User: How can a binder cover exposed hydrophobic side chains while also satisfying the polar and charged groups among them? That is the problem at this site on an anti-sigma factor antagonist from Dactylosporangium.

Target sequence: MTDGIATGTVGGCVVVTPTGALDVATSPELHSLLHQTLDDGETRLVLDLSQVDFIDSTALRVLVSIHKRLREGGGFAVVCPHARIRRIFDLTALDRVLTLTDTVDEALEALSRPQP

Starting minibinder: SKSKQEILEDMIEEKLKDNAGVAQKFKRELSKIEKKINEVLEKIKKAGGKATPEQLRRLAYLIRKARIKIGKNRKKMFKLLRKLDKWKKKNIDN

This is the structural model for those sequences.
Amino acid sequence: MTDGIATGTVGGCVVVTPTGALDVATSPELHSLLHQTLDDGETRLVLDLSQVDFIDSTALRVLVSIHKRLREGGGFAVVCPHARIRRIFDLTALDRVLTLTDTVDEALEALSRPQP
Amino acid sequence: SKSKQEILEDMIEEKLKDNAGVAQKFKRELSKIEKKINEVLEKIKKAGGKATPEQLRRLAYLIRKARIKIGKNRKKMFKLLRKLDKWKKKNIDN
Repeated sequence: MTDGIATGTVGGCVVVTPTGALDVATSPELHSLLHQTLDDGETRLVLDLSQVDFIDSTALRVLVSIHKRLREGGGFAVVCPHARIRRIFDLTALDRVLTLTDTVDEALEALSRPQP
Repeated sequence: SKSKQEILEDMIEEKLKDNAGVAQKFKRELSKIEKKINEVLEKIKKAGGKATPEQLRRLAYLIRKARIKIGKNRKKMFKLLRKLDKWKKKNIDN
């Protein structure tokens, strides 16, 4: 059961929308859901953090694992409109690694472009 | 051979792993509270689903204790992230 994690398909991308805190208690469910989505054959994934009020290192490691899986042949974008959460990506330097956008539409646009 | 970007990713991942150890200790501590909550819930279930006032107060206390522990862990995590930021500025930003 993925209580507090909504999923849907938009524009050829799977959009995953967790709610609340992403921490050691909730990260295993997120990890399983995201990796299962990729195991099912999806190659373009949007993680929408607009409903997230806290994220810790365990959840950030999940995001890195997804990024690494999609580095070749896929696409991963993270929607992060809130400055408080965005600050965590800055503190960890993940803003230099991950594609961060303010809206789902921006993330979809980023993932629809031809790969270099 | 790894690109500069892949090297950066690996360095960040290793530092996140160091901070994740604090989160695992927190998970173990929180699990102890969760176990106590489940023990009370099992007693209520065996009694036909009727909780005594004492059991309700016990659950409220355990839930409050868990919320306090969560808050303390978030503060500790921010301290660790600020230490990581100092490391980033020294080793990545220059």

Model: The binder approaches it with two helices. Helix 1 meets the target's V24, L60 and V64 and its basic K68 and R71, while helix 2 lies across the target's F54, D56, I88 and T92. Every effect described here rests on how a predictive model rates the interface, so structures and outcomes alike are computed, not measured.

User: In helix 2, the binder's L84 rests against the target's T92. What does L84F do?

Model: It brings a large predicted gain, and this design becomes the baseline. F84 still touches T92, and a repulsion between binder D85 and target D90 disappears. That relief may help, though the contacts hardly explain so large an effect.

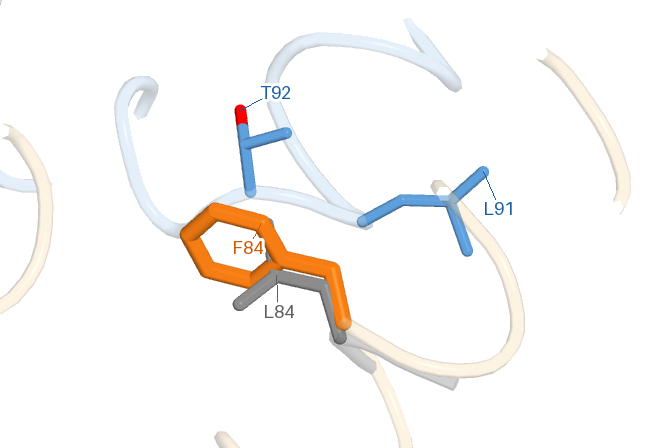
L84F near target L91 and T92, with the old side chain gray, the new one orange and target residues blue. Throughout, dashed lines are the polar contacts of just the one model drawn; the text counts only contacts that most of the models share.

User: Binder D10 forms a salt bridge with target K68. What about D10Y?

Model: The predicted effect is negative, so D10 stays. Tyrosine finds no lasting partner, and probably gives up a charge pair for nothing in return.

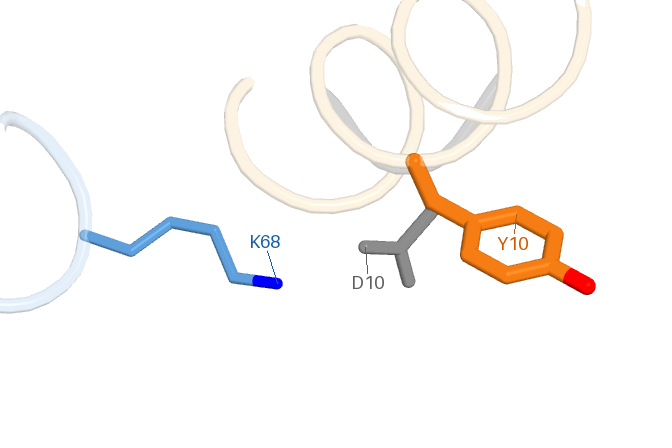
D10Y beside target K68.

User: And D85W, where the aspartate lies against target L91?

Model: This is a predicted loss, and the baseline stands. Tryptophan touches only the same leucine, so its extra bulk seems to add nothing useful.

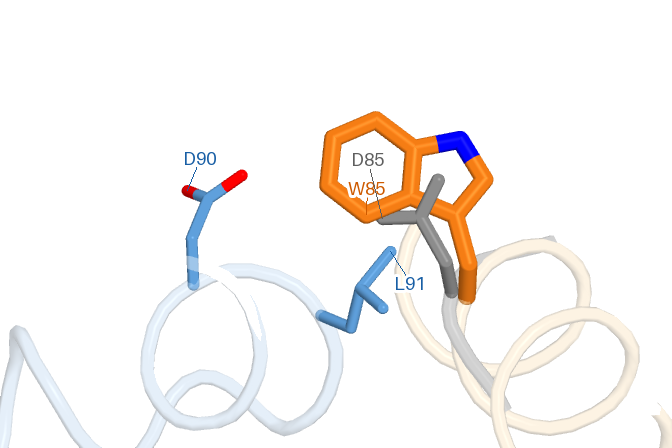
D85W with target D90 and L91.

User: Binder M77, in helix 2, contacts target F54 and D56. How does M77W fare?

Model: The predicted effect is positive, and W77 joins F84 in the baseline. Tryptophan keeps both contacts, reaches target S57 and L60, and hydrogen bonds to the backbone of I55. Binder L81 also picks up target L91. A broad ring carrying an NH donor plausibly suits this partly polar patch.

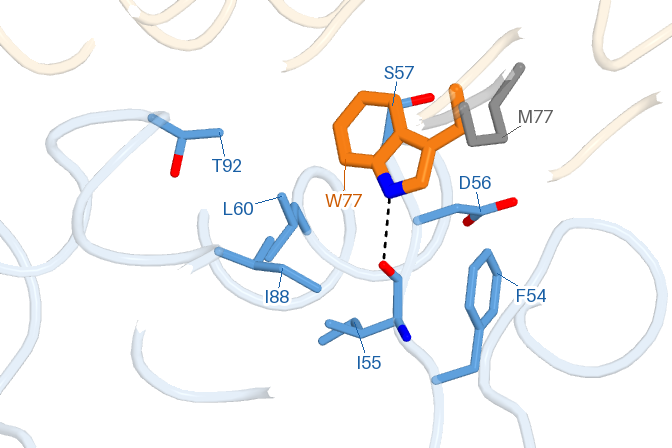
M77W among target F54, I55, D56, S57 and L60.

User: In helix 1, L16 sits against target S57, L60 and R61. What follows from L16F?

Model: A predicted loss follows, so leucine remains. The ring adds target T92 and L94 to those contacts, but binder K17 loses touch with target R61. The larger side chain may disturb the surrounding fit.

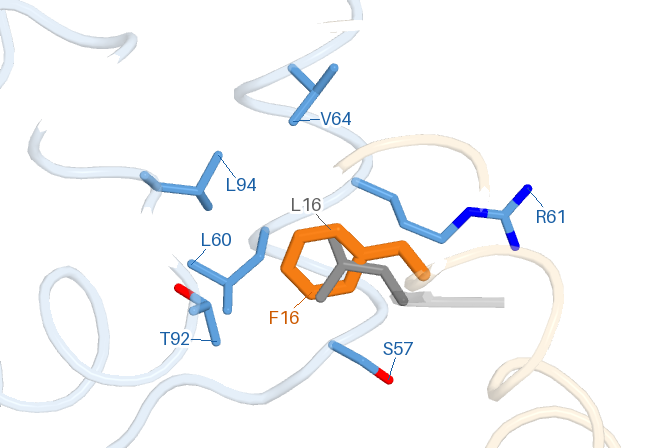
L16F among target S57, L60, R61, T92 and L94.

User: W77 spans target F54 through S57, plus L60. What happens with W77V?

Model: The prediction is essentially unchanged, and the baseline keeps W77. Valine retains only F54 and D56, while binder R74 gains a salt bridge to target D53, which may offset the missing contacts in this design.

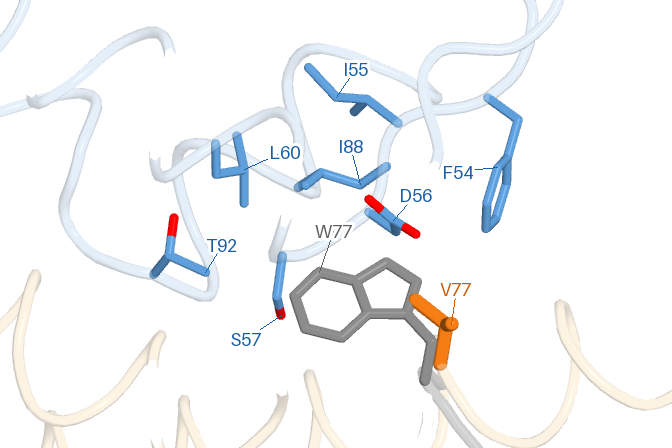
W77V with target F54, I55, D56, S57 and L60.

User: Binder Q5 just grazes target R96 and V97. Does Q5I matter?

Model: Its predicted effect is neutral, and it is not carried forward. Isoleucine only brushes R96, suggesting that this early part of helix 1 is too peripheral for added hydrophobicity to count.

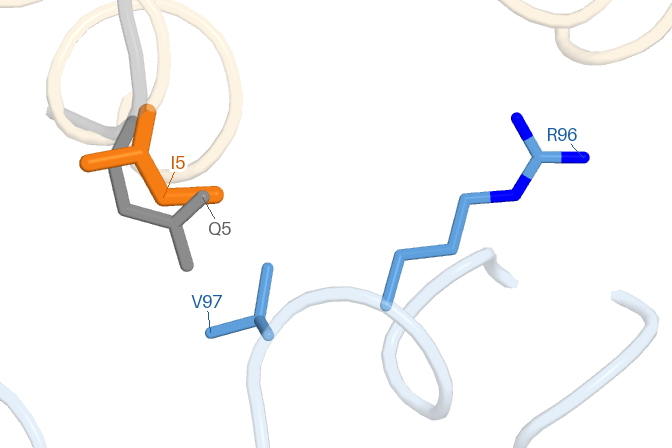
Q5I near target R96 and V97.

User: What about W77L, replacing the ring that lies on target F54 and bonds to the I55 backbone?

Model: The predicted loss is large, so W77 stays. Leucine touches target F54 and D56 but gives up S57, L60 and the hydrogen bond. Valine loses those too, so they cannot explain the size of the drop. Side-chain shape, or the absence of the extra salt bridge, may matter.

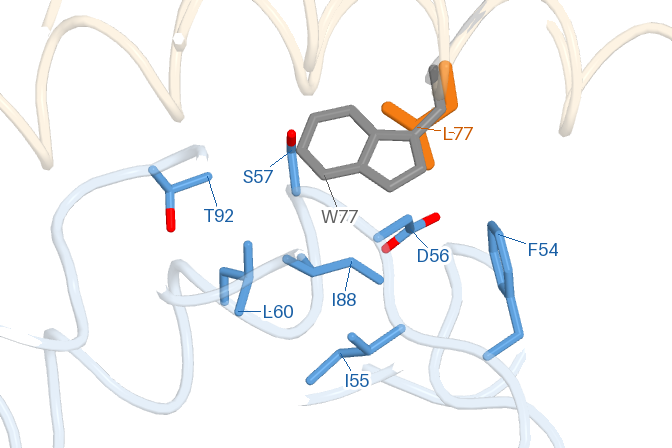
W77L against target F54, I55, D56, S57 and L60.

User: Binder L30 has only glancing contact with target A25. What does L30G do?

Model: The predicted effect is negative, and leucine is retained. Glycine makes no stable target contact. With so little contact to lose, the likelier cause is within the binder, since glycine tends to destabilize helices.

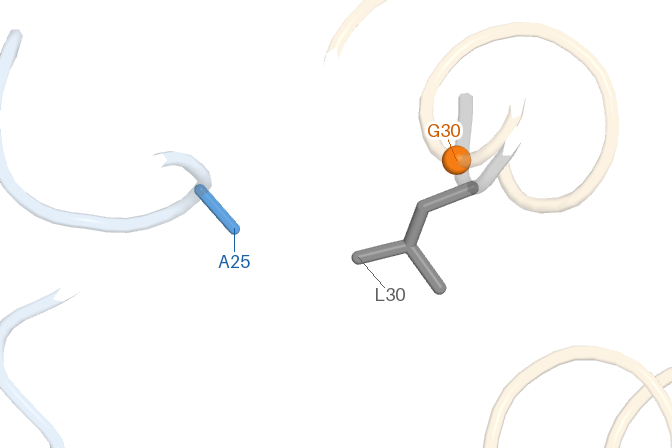
L30G beside target A25.

User: Back at D85, which touches target L91, how does D85E compare?

Model: It comes out about level in the prediction, so D85 remains. Glutamate keeps both the charge and the L91 contact, which probably makes the two interchangeable.

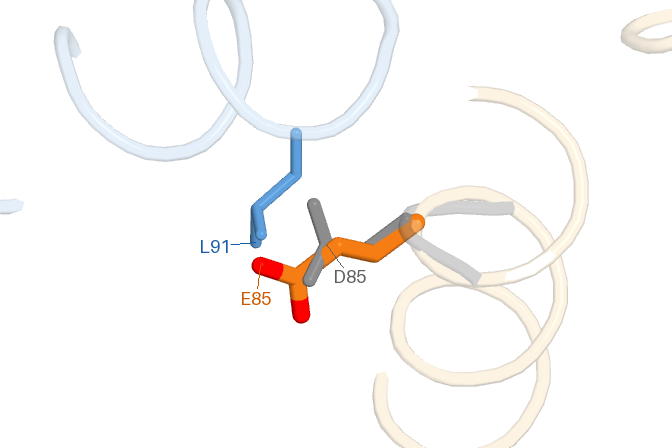
D85E next to target L91.

User: Binder E9 hydrogen bonds to target H67, touches V97 and forms a salt bridge with R71. What about E9Y?

Model: That design shows a predicted loss and is set aside. Tyrosine bonds to the backbone of target V64 and lies against V64, H67 and K68. The bridge to R71 goes, as does the one between binder D10 and target K68, and the new contacts apparently cannot replace them.

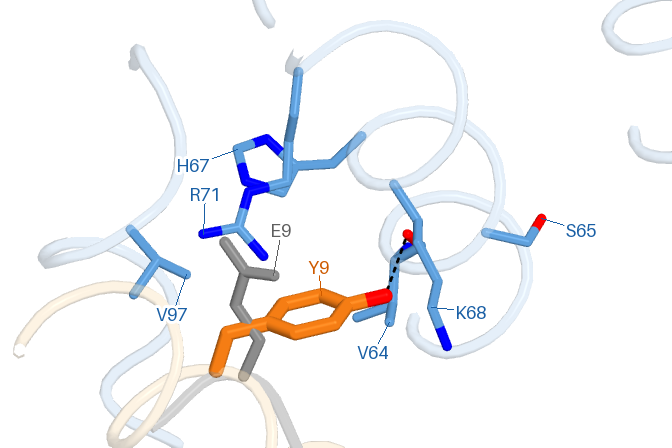
E9Y among target V64, H67, K68, R71 and V97.

User: Binder I12 nestles against target A93 and L94. And I12L?

Model: No appreciable change is predicted, and I12 stays. Leucine covers the same residues, so either aliphatic shape seems to fit.

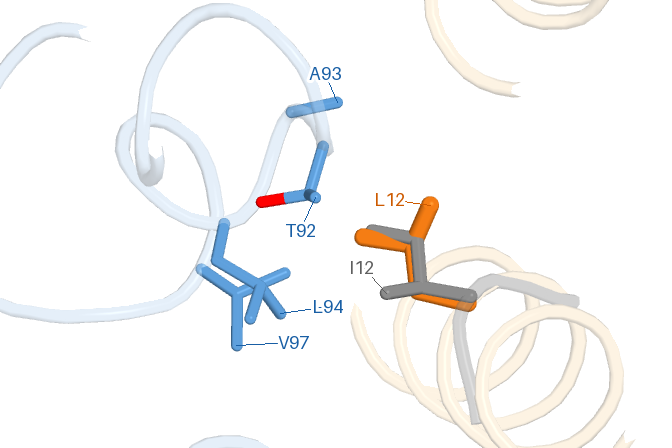
I12L with target A93 and L94.

User: F84 rests on target T92. What is the effect of F84H?

Model: It gives a predicted gain, and H84 replaces F84 in the baseline. Histidine only skims target L91 and T92, while binder L16 now reaches T92. A compact, more polar ring may let the neighbors settle better, though its own contacts do not explain the gain.

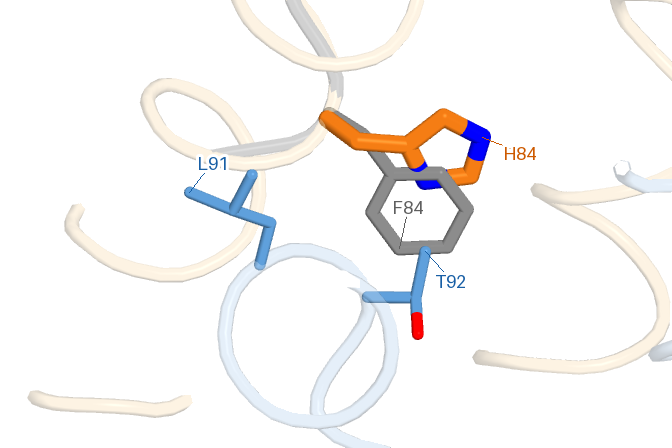
F84H beside target L91 and T92.

User: Near the binder's end, I92 lightly brushes target A93 and R96. What does I92L change?

Model: The predicted effect is negligible, so the baseline holds. Leucine makes the same faint contacts, and binder K88 newly touches target R96 without evident benefit.

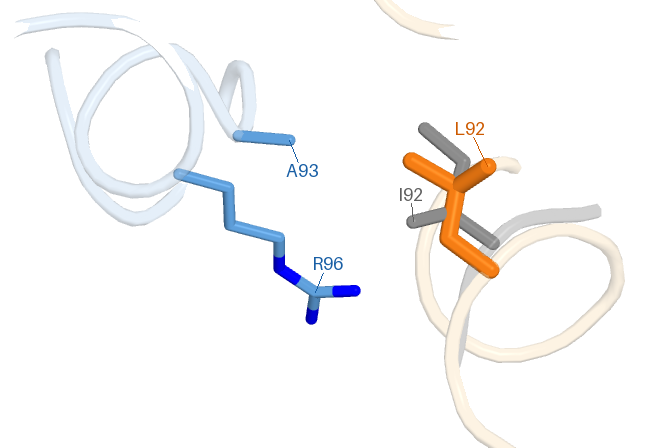
I92L near target A93 and R96.

User: In this baseline, W77 still covers target F54, D56, S57 and L60 and bonds to I55. How does W77N do?

Model: The result is a predicted loss, and tryptophan is kept. Asparagine touches only F54. Binder N19 gains target S57, but binder L16, F78 and L81 each lose a contact. The small amide probably cannot support the surrounding packing.

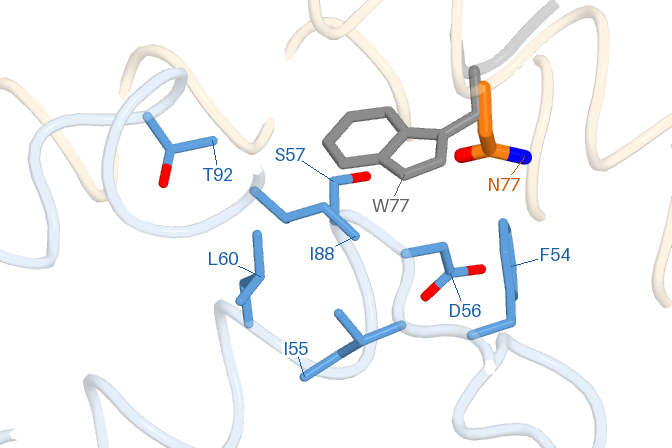
W77N among target F54, I55, D56, S57 and L60.

User: And W77V at that same patch, now with H84 present?

Model: Here the predicted effect is negative, so W77 remains. Valine again holds target F54 and D56, and binder R74 again pairs with target D53. However, binder L16 loses the contact with target T92 that arrived with H84, which may be why a previously neutral substitution now has a cost.

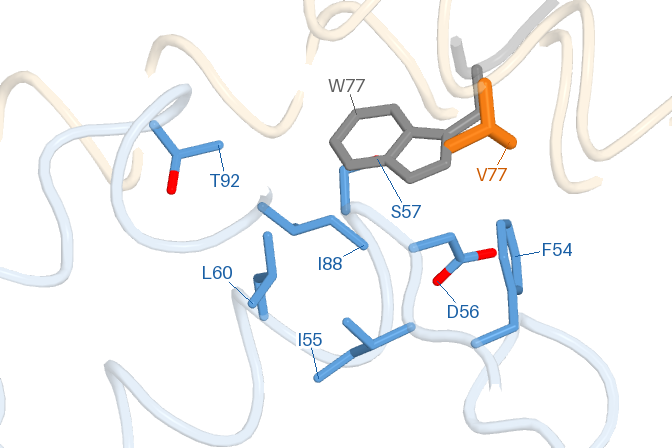
W77V beside target F54, I55, D56 and T92.

User: Binder N73, in helix 2, has no consistent contact with the target. What about N73Y?

Model: The predicted effect is positive, and Y73 enters the baseline. Tyrosine lies against target D56 and hydrogen bonds to it. One helical turn from W77, it probably spans a gap that asparagine is too short to cross.

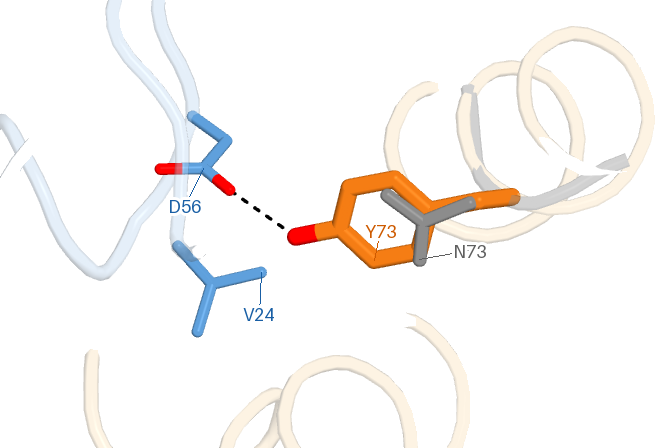
N73Y with target V24 and D56.

User: Which design is best overall?

Model: The one carrying N73Y, M77W and L84H relative to the start. It shows a large predicted gain, and its interface is modelled with confidence.

Final sequence: SKSKQEILEDMIEEKLKDNAGVAQKFKRELSKIEKKINEVLEKIKKAGGKATPEQLRRLAYLIRKARIKIGKYRKKWFKLLRKHDKWKKKNIDN

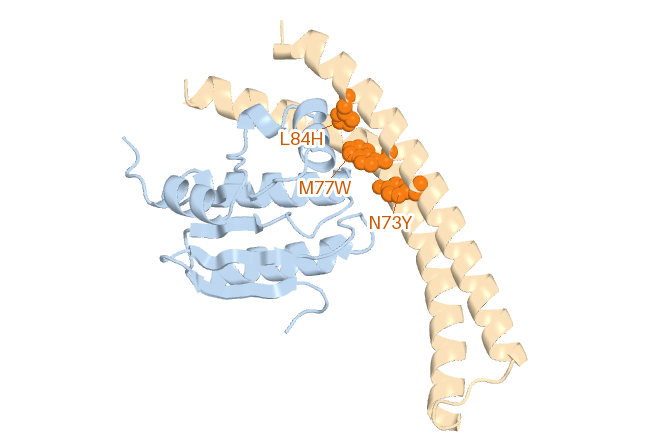
The final complex, with the target pale blue, the binder pale orange and the substituted side chains as orange spheres.

User: So what does this target want from a binder?

Model: On helix 2, the predictions favor rings that carry polar groups: tryptophan at 77 over target F54 and L60 and bonded to the I55 backbone, tyrosine at 73 reaching target D56, and histidine at 84 beside target T92. Binder F78 and L81 supply hydrophobic packing between them, while K88 and D93 pair with target D90 and R96, though no substitution tests those four.

On helix 1, they favor acidic side chains at 9 and 10 facing target H67, R71 and K68, leucine at 16, and isoleucine or leucine at 12. The peripheral positions 5 and 92 appear indifferent to the substitutions tried.

The predictions argue against tyrosine at 9 or 10, phenylalanine at 16, tryptophan at 85 and glycine at 30. They also generally disfavor smaller residues at 77, especially leucine, with valine tolerated alongside F84 but not H84.